# A minibinder on a flavin reductase family protein

We begin with a 69-residue minibinder set against a flavin reductase family protein from Gluconacetobacter. None of these binders has been made or assayed, so every structure and every effect on binding is a prediction.

The target: MSHDGFDDFRHSMRRLAAGVSIITCGHQGNRFGMTITSMISVSFDPPSILVSLNKKSSVLQPILAESPFCVNILSASHRDVSHAFSGATPGADRFATGTWAIDAQGTPYLVDAEANIFCTLHDVLDGFTHQVLIGRVARSRHGHAVNPLVYCNGAYGLG

The starting design: MSFYVSSSDGVRFRSYREGRRLARRLARRRGEDPSDLPFAFDFWADARYDAETGEYVLPITAEEARALQ

Predicted complex (target, then binder):
Amino acid sequence: MSHDGFDDFRHSMRRLAAGVSIITCGHQGNRFGMTITSMISVSFDPPSILVSLNKKSSVLQPILAESPFCVNILSASHRDVSHAFSGATPGADRFATGTWAIDAQGTPYLVDAEANIFCTLHDVLDGFTHQVLIGRVARSRHGHAVNPLVYCNGAYGLG
Amino acid sequence: MSFYVSSSDGVRFRSYREGRRLARRLARRRGEDPSDLPFAFDFWADARYDAETGEYVLPITAEEARALQ
């Protein structure tokens, strides 16, 4: 694909509005997480999801080891959490932003997320620069109101 | 076997499936359980992704790498 073709693809993808989530995982009291816009549902029978995640991301370390993980769907009020987990502030403790708890399996989760989808790893496909994760949903929970954080054209929100 | 020994930096592999196979062989050689979470985590934490080649690199000794062939 030519350089102009890469620019066309980038601009095309910026047209896609995407919900913002944080994928999180724990290991021996350490917490890992990364902002994603790549989560989609796969099946309802069994309940399953897909996430595409950069191979450089440290949250892959415990996930590929098959530690349980969580996808935390963000609300519009969580722009600061999205930014903290996006790699924009290297070296900072990402988990200092937002209200985080740890479940019985040691998995970090965002307490006031729009939804928390708790998963175990089902399969992994090679996605070039990314790992494509299939997660089997063990359980989920959701908030009362629906006001999700949306990312489109390099900015939060549709307006 | 898709993983291979590199003369300079250990064992290289590309996919998750290849990594799991390597992890099982390494655990067996060391007398460990490959499904044990501390072992599995250490494996994936030690496996460095090399963006230039698209490969993971597991930095183990040349002797241990040859024994996995």

The binder presents two helices. From helix 1, Y16 lies against the target's L64, L121 and V124 and hydrogen-bonds to its E66, which also forms a salt bridge with binder R20. From helix 2, L37 meets target A65 and S67, A40 meets A65, and F41 nestles among H27, F32, Q61 and P62. Binder W44 covers target Q61, L64 and A65 and hydrogen-bonds to the L64 backbone. On the binder's strands, Y49 rests on target K55 and Y56 hydrogen-bonds to target Q131.

This is our working design. Each mutant is built from it and compared with it, and any that does better takes its place. Replacements are always in the binder.

## Helix 2 and the strands

We start with F41Q and Y56D, a pair predicted to impair binding severely. The model cannot place this mutant reliably, so we have only the old contacts to reason from. Glutamine removes the ring that sat among target H27, F32, Q61 and P62, and aspartate may be too short to reach Q131. Either could be responsible.

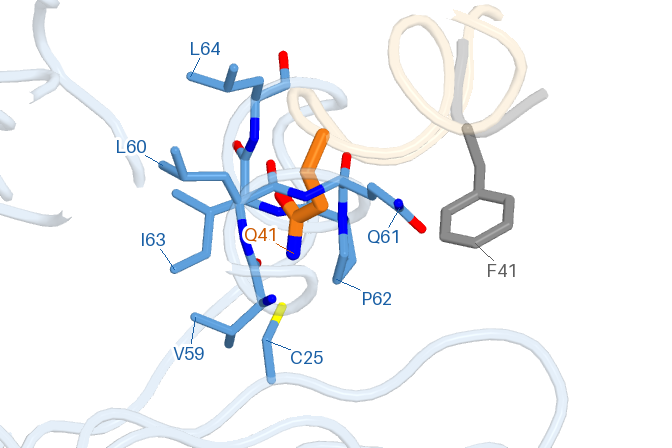
F41Q laid onto the working design's pose near target Q61 and P62, with the old side chain gray, the new one orange and target residues blue. The close-ups each come from a single predicted structure, whose polar contacts are dashed; the text counts only contacts that most of the models share.

Y49W, on strand 3, leaves predicted binding about where it is. Tyrosine lies on target K55; the larger tryptophan also reaches K56 and T129, and binder A45 picks up contact with target Q61. Touching more surface brings no evident gain, and we keep tyrosine.

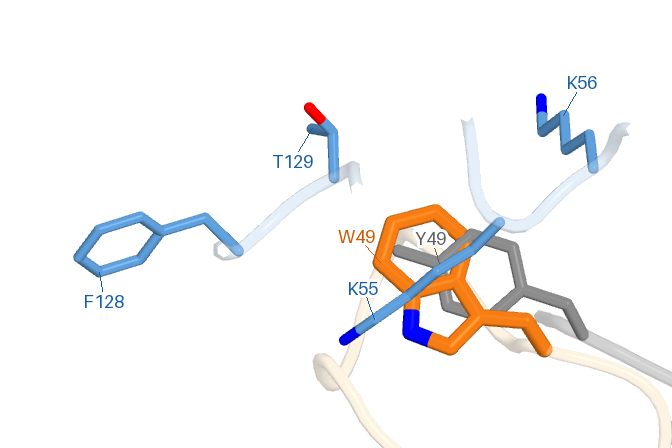
Y49W beside target K55, K56, F128 and T129.

Now take W44D, in helix 2. It is predicted to impair binding drastically, and no dependable pose emerges. Tryptophan offers a broad face to target Q61, L64 and A65, plus a ring NH for the L64 backbone. Aspartate supplies neither, and would probably bring a charge against nonpolar surface.

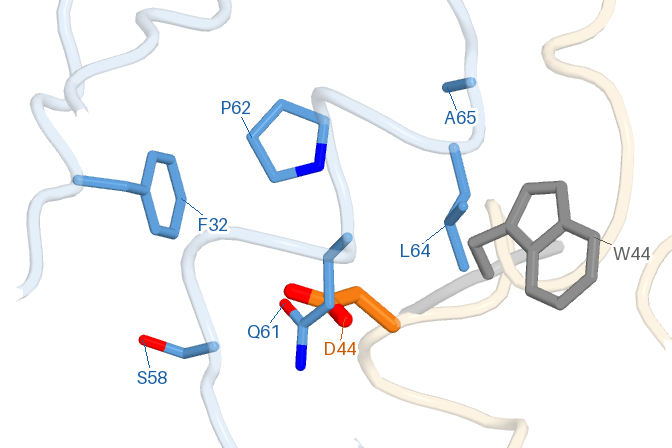
W44D overlaid on the working design's pose, near target Q61, L64 and A65.

For A40P with Y49H, the prediction is again heavily impaired binding, with the docking uncertain. Proline may distort helix 2 where alanine meets target A65, while histidine offers a smaller ring to target K55. We cannot separate the two effects.

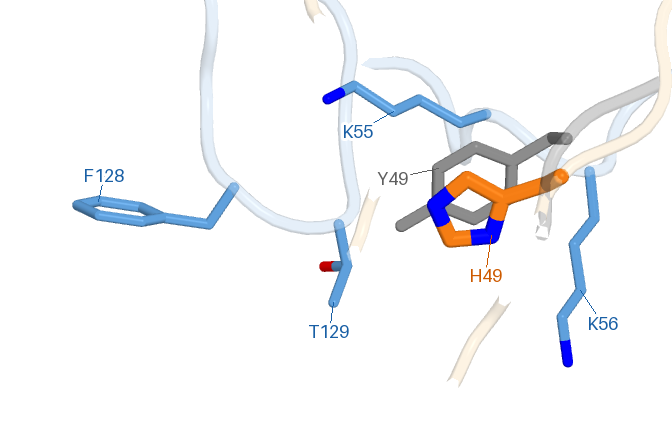
Y49H superimposed on the working design's pose, near target K55, K56 and T129.

L37A alone is predicted to impair binding greatly and leaves no convincing pose. Leucine lies against target A65 and S67. Its bulk may fill that edge of the interface or support helix 2 itself, jobs a methyl group would do poorly.

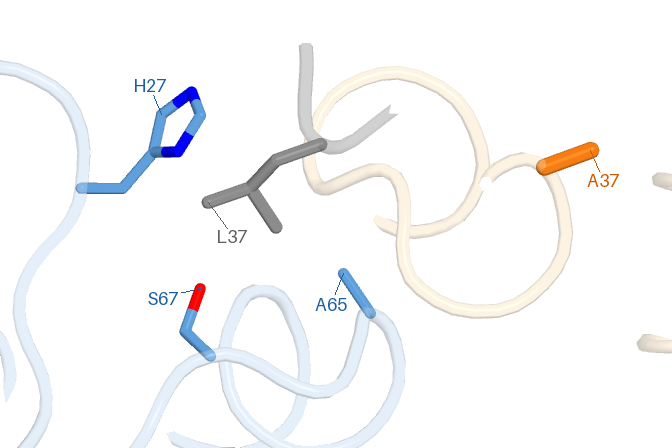
L37A set onto the working design's pose, by target H27, A65 and S67.

## Helix 1 and its partners in helix 2

R17N is predicted to impair binding. Neither arginine nor asparagine holds a steady contact with the target, and binder Y56 even gains one with target K55, so the contacts do not explain the loss. Our working design is still the starting one.

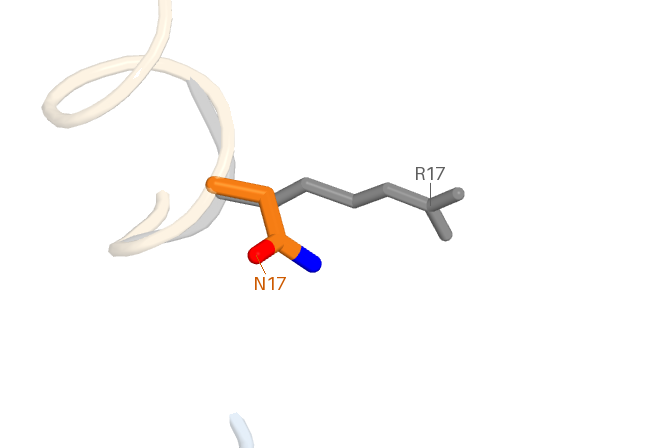
R17N, with no target residue near enough to be drawn.

Combine Y16F with W44N, and binding is predicted to be badly impaired, with no trustworthy pose. Phenylalanine lacks the hydroxyl that bonds to target E66, and asparagine gives up the broad cover over L64 and A65. The W44D result makes position 44 a suspect, though both replacements may contribute.

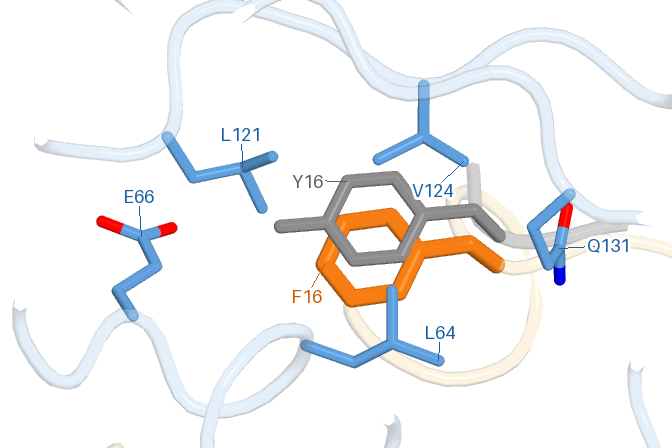
Y16F placed on the working design's pose, among target L64, E66, L121 and V124.

Next come Y16W and P38S, together predicted to improve binding. Tryptophan keeps the packing on target L64, L121 and V124, extends it to E66 and D123, and trades the hydrogen bond to E66 for one to the L64 backbone. In helix 2, proline only grazed target H27 and Q28, whereas serine hydrogen-bonds to Q28.

The neighbors adjust too. Binder R17 gains a salt bridge with target D123 and a hydrogen bond to the H122 backbone, and R20 now packs against E66, while W44 loses its contact with Q61. A larger ring on a nonpolar patch and a new polar partner both make chemical sense, but neither can claim the gain alone. We carry both into the new working design.

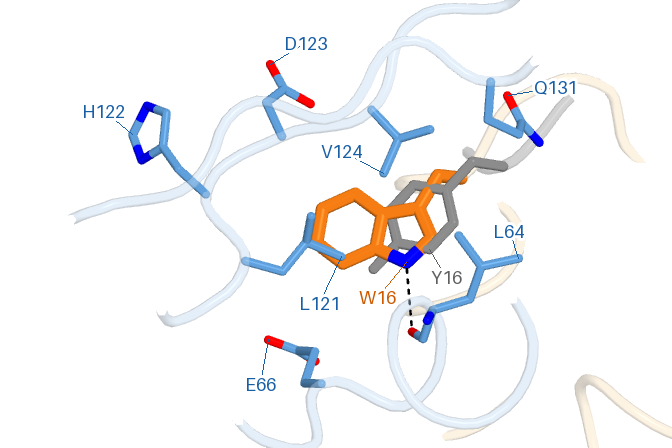
Y16W among target L64, E66, L121, D123 and V124.

From there, W16F with W44N is predicted to impair binding sharply, and the binder has no settled position. Both tryptophans pack on target L64 and hydrogen-bond to its backbone. Phenylalanine cannot donate that bond, and asparagine is probably too small to stand in for the other ring.

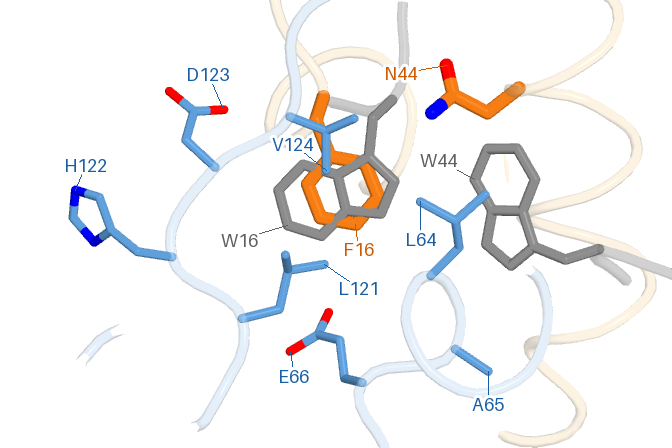
W16F and W44N near target L64, A65, E66 and L121.

## Helix 2 along the target's helix

L37F with F41N brings a large predicted impairment of binding. Leucine, which in this working design only brushes the target, becomes a phenylalanine resting on E66. At position 41, asparagine retains target H27 but loses F32, Q61 and P62. That lost packing is a plausible cause, although the new ring at 37 may also fit poorly.

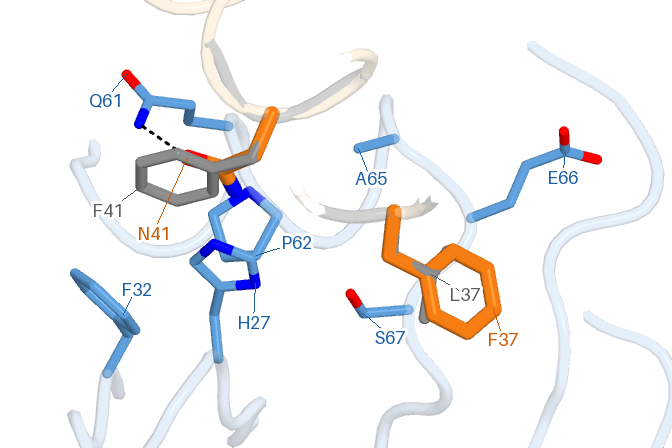
L37F and F41N near target H27, F32, Q61, P62 and E66.

Pairing L37I with W44V is predicted to impair binding profoundly, and the pose becomes unreliable. Isoleucine preserves the size of a leucine that skims target A65 and S67. Valine, though nonpolar, lacks both tryptophan's reach and its hydrogen bond to the L64 backbone, making it the likelier cause.

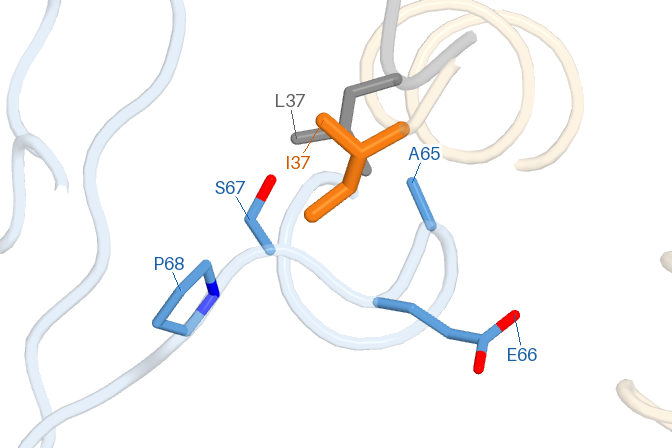
L37I mapped onto the working design's pose, beside target A65, E66 and S67.

A45R is predicted to improve binding. Alanine scarcely reaches target Q61; arginine packs against it, and binder W44 regains its own contact there. The long side chain seems to help by covering Q61, since no salt bridge appears. The gain comes despite the loss of hydrogen bonds from binder R17 to the target's H122 backbone and from binder Y49 to target K55. R45 joins the working design.

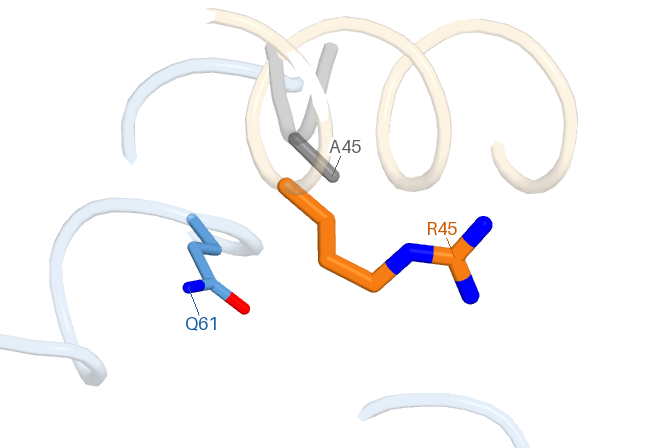
A45R next to target Q61.

## The flanks and the center

With R17Y and Y56W, we see essentially no change in predicted binding. Tyrosine replaces the salt bridge to target D123 with a hydrogen bond and packing. On strand 4, tryptophan exchanges the hydrogen bond to target Q131 for packing on Q131 and K55. These may be even trades, or a gain may cancel a loss. Neither is kept.

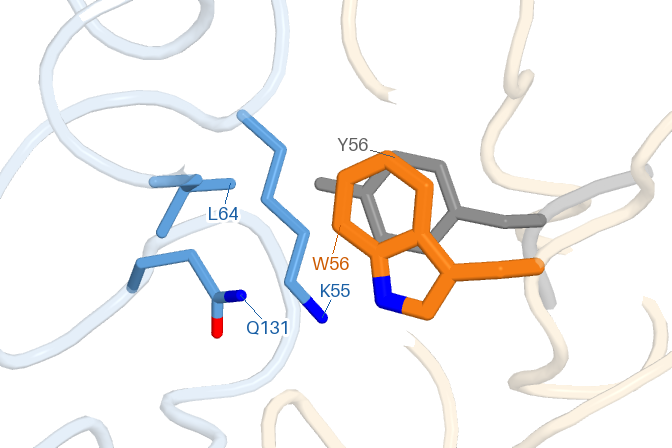
Y56W near target K55, L64 and Q131.

F41L with Y49F is predicted to impair binding strongly. Leucine still touches target H27, Q61 and P62 but misses F32, while phenylalanine at 49 stays on target K55. This suggests that position 41 needs an aromatic ring's reach, though the missing hydroxyl at 49 could matter too.

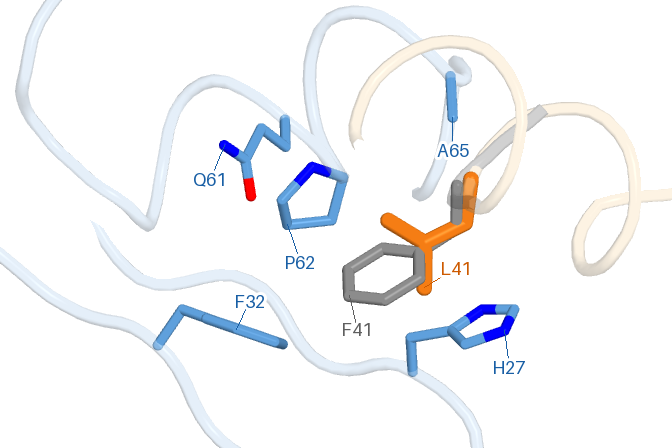
F41L among target H27, F32, Q61 and P62.

How about L37I with F41Y? Predicted binding holds roughly steady. Isoleucine skims the same target residues as leucine, and tyrosine keeps the packing on H27, F32, Q61 and P62. Preserving bulk at 37 and a ring at 41 appears sufficient, which also points to W44V in the earlier L37I mutant. The working design stays as it is.

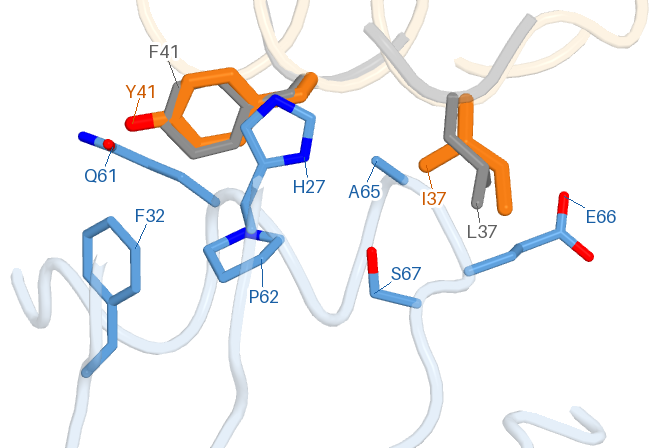
L37I and F41Y near target H27, F32, P62, A65 and S67.

F41A with W44F is predicted to impair binding severely, leaving no credible pose. Alanine gives up the ring that reaches target H27 and F32, and phenylalanine at 44 cannot hydrogen-bond to the L64 backbone. Because both change together, we cannot tell whether phenylalanine alone would serve at 44.

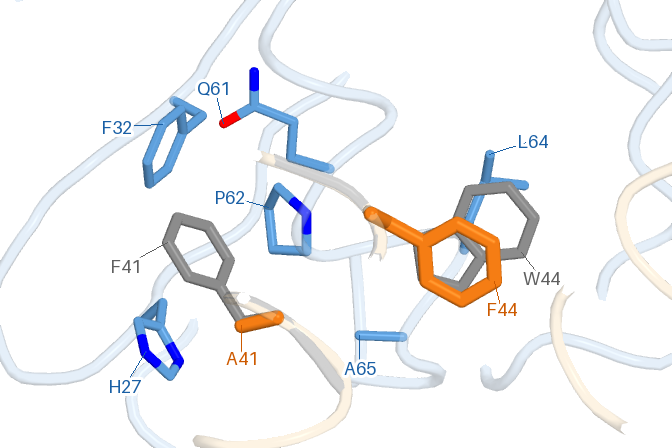
F41A and W44F laid over the working design's pose, near target H27, F32, Q61, P62 and L64.

## The interface as a whole

The best design carries Y16W, P38S and A45R. Its interface is modelled with confidence, and it is predicted to bind far better than the start.

Its sequence: MSFYVSSSDGVRFRSWREGRRLARRLARRRGEDPSDLSFAFDFWRDARYDAETGEYVLPITAEEARALQ

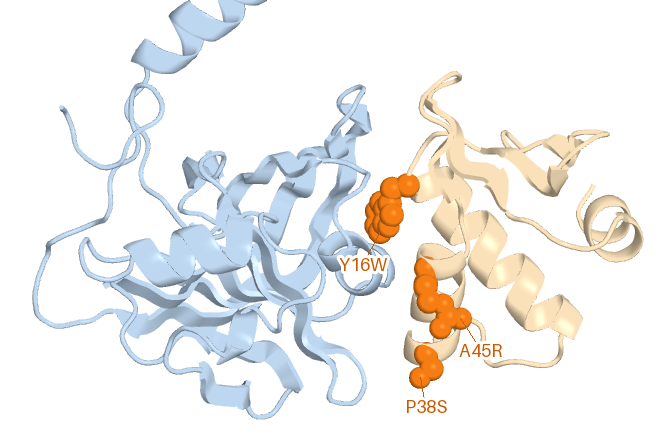
The final complex, with the target pale blue, the binder pale orange and the side chains that differ from the start as orange spheres.

So what does this target want? The predictions favor aromatic side chains around its Q61 to A65 stretch. Tryptophans at binder positions 16 and 44 each cover nonpolar surface and hydrogen-bond to the L64 backbone. Position 41 suits phenylalanine or tyrosine, reaching target H27 and F32.

Around that core, they favor binder R45 lying on target Q61, S38 bonding to Q28, R20 paired with E66 and R17 with D123. Position 37 suits leucine or isoleucine, and alanine at 40 fits against target A65. Tyrosines serve at 49 and 56, where larger rings show no clear advantage.

The predictions argue against small or nonaromatic side chains at 41 and 44, alanine at 37 and asparagine at 17. Proline at 40 and phenylalanine at 16 also call for caution, though each appears only alongside another replacement.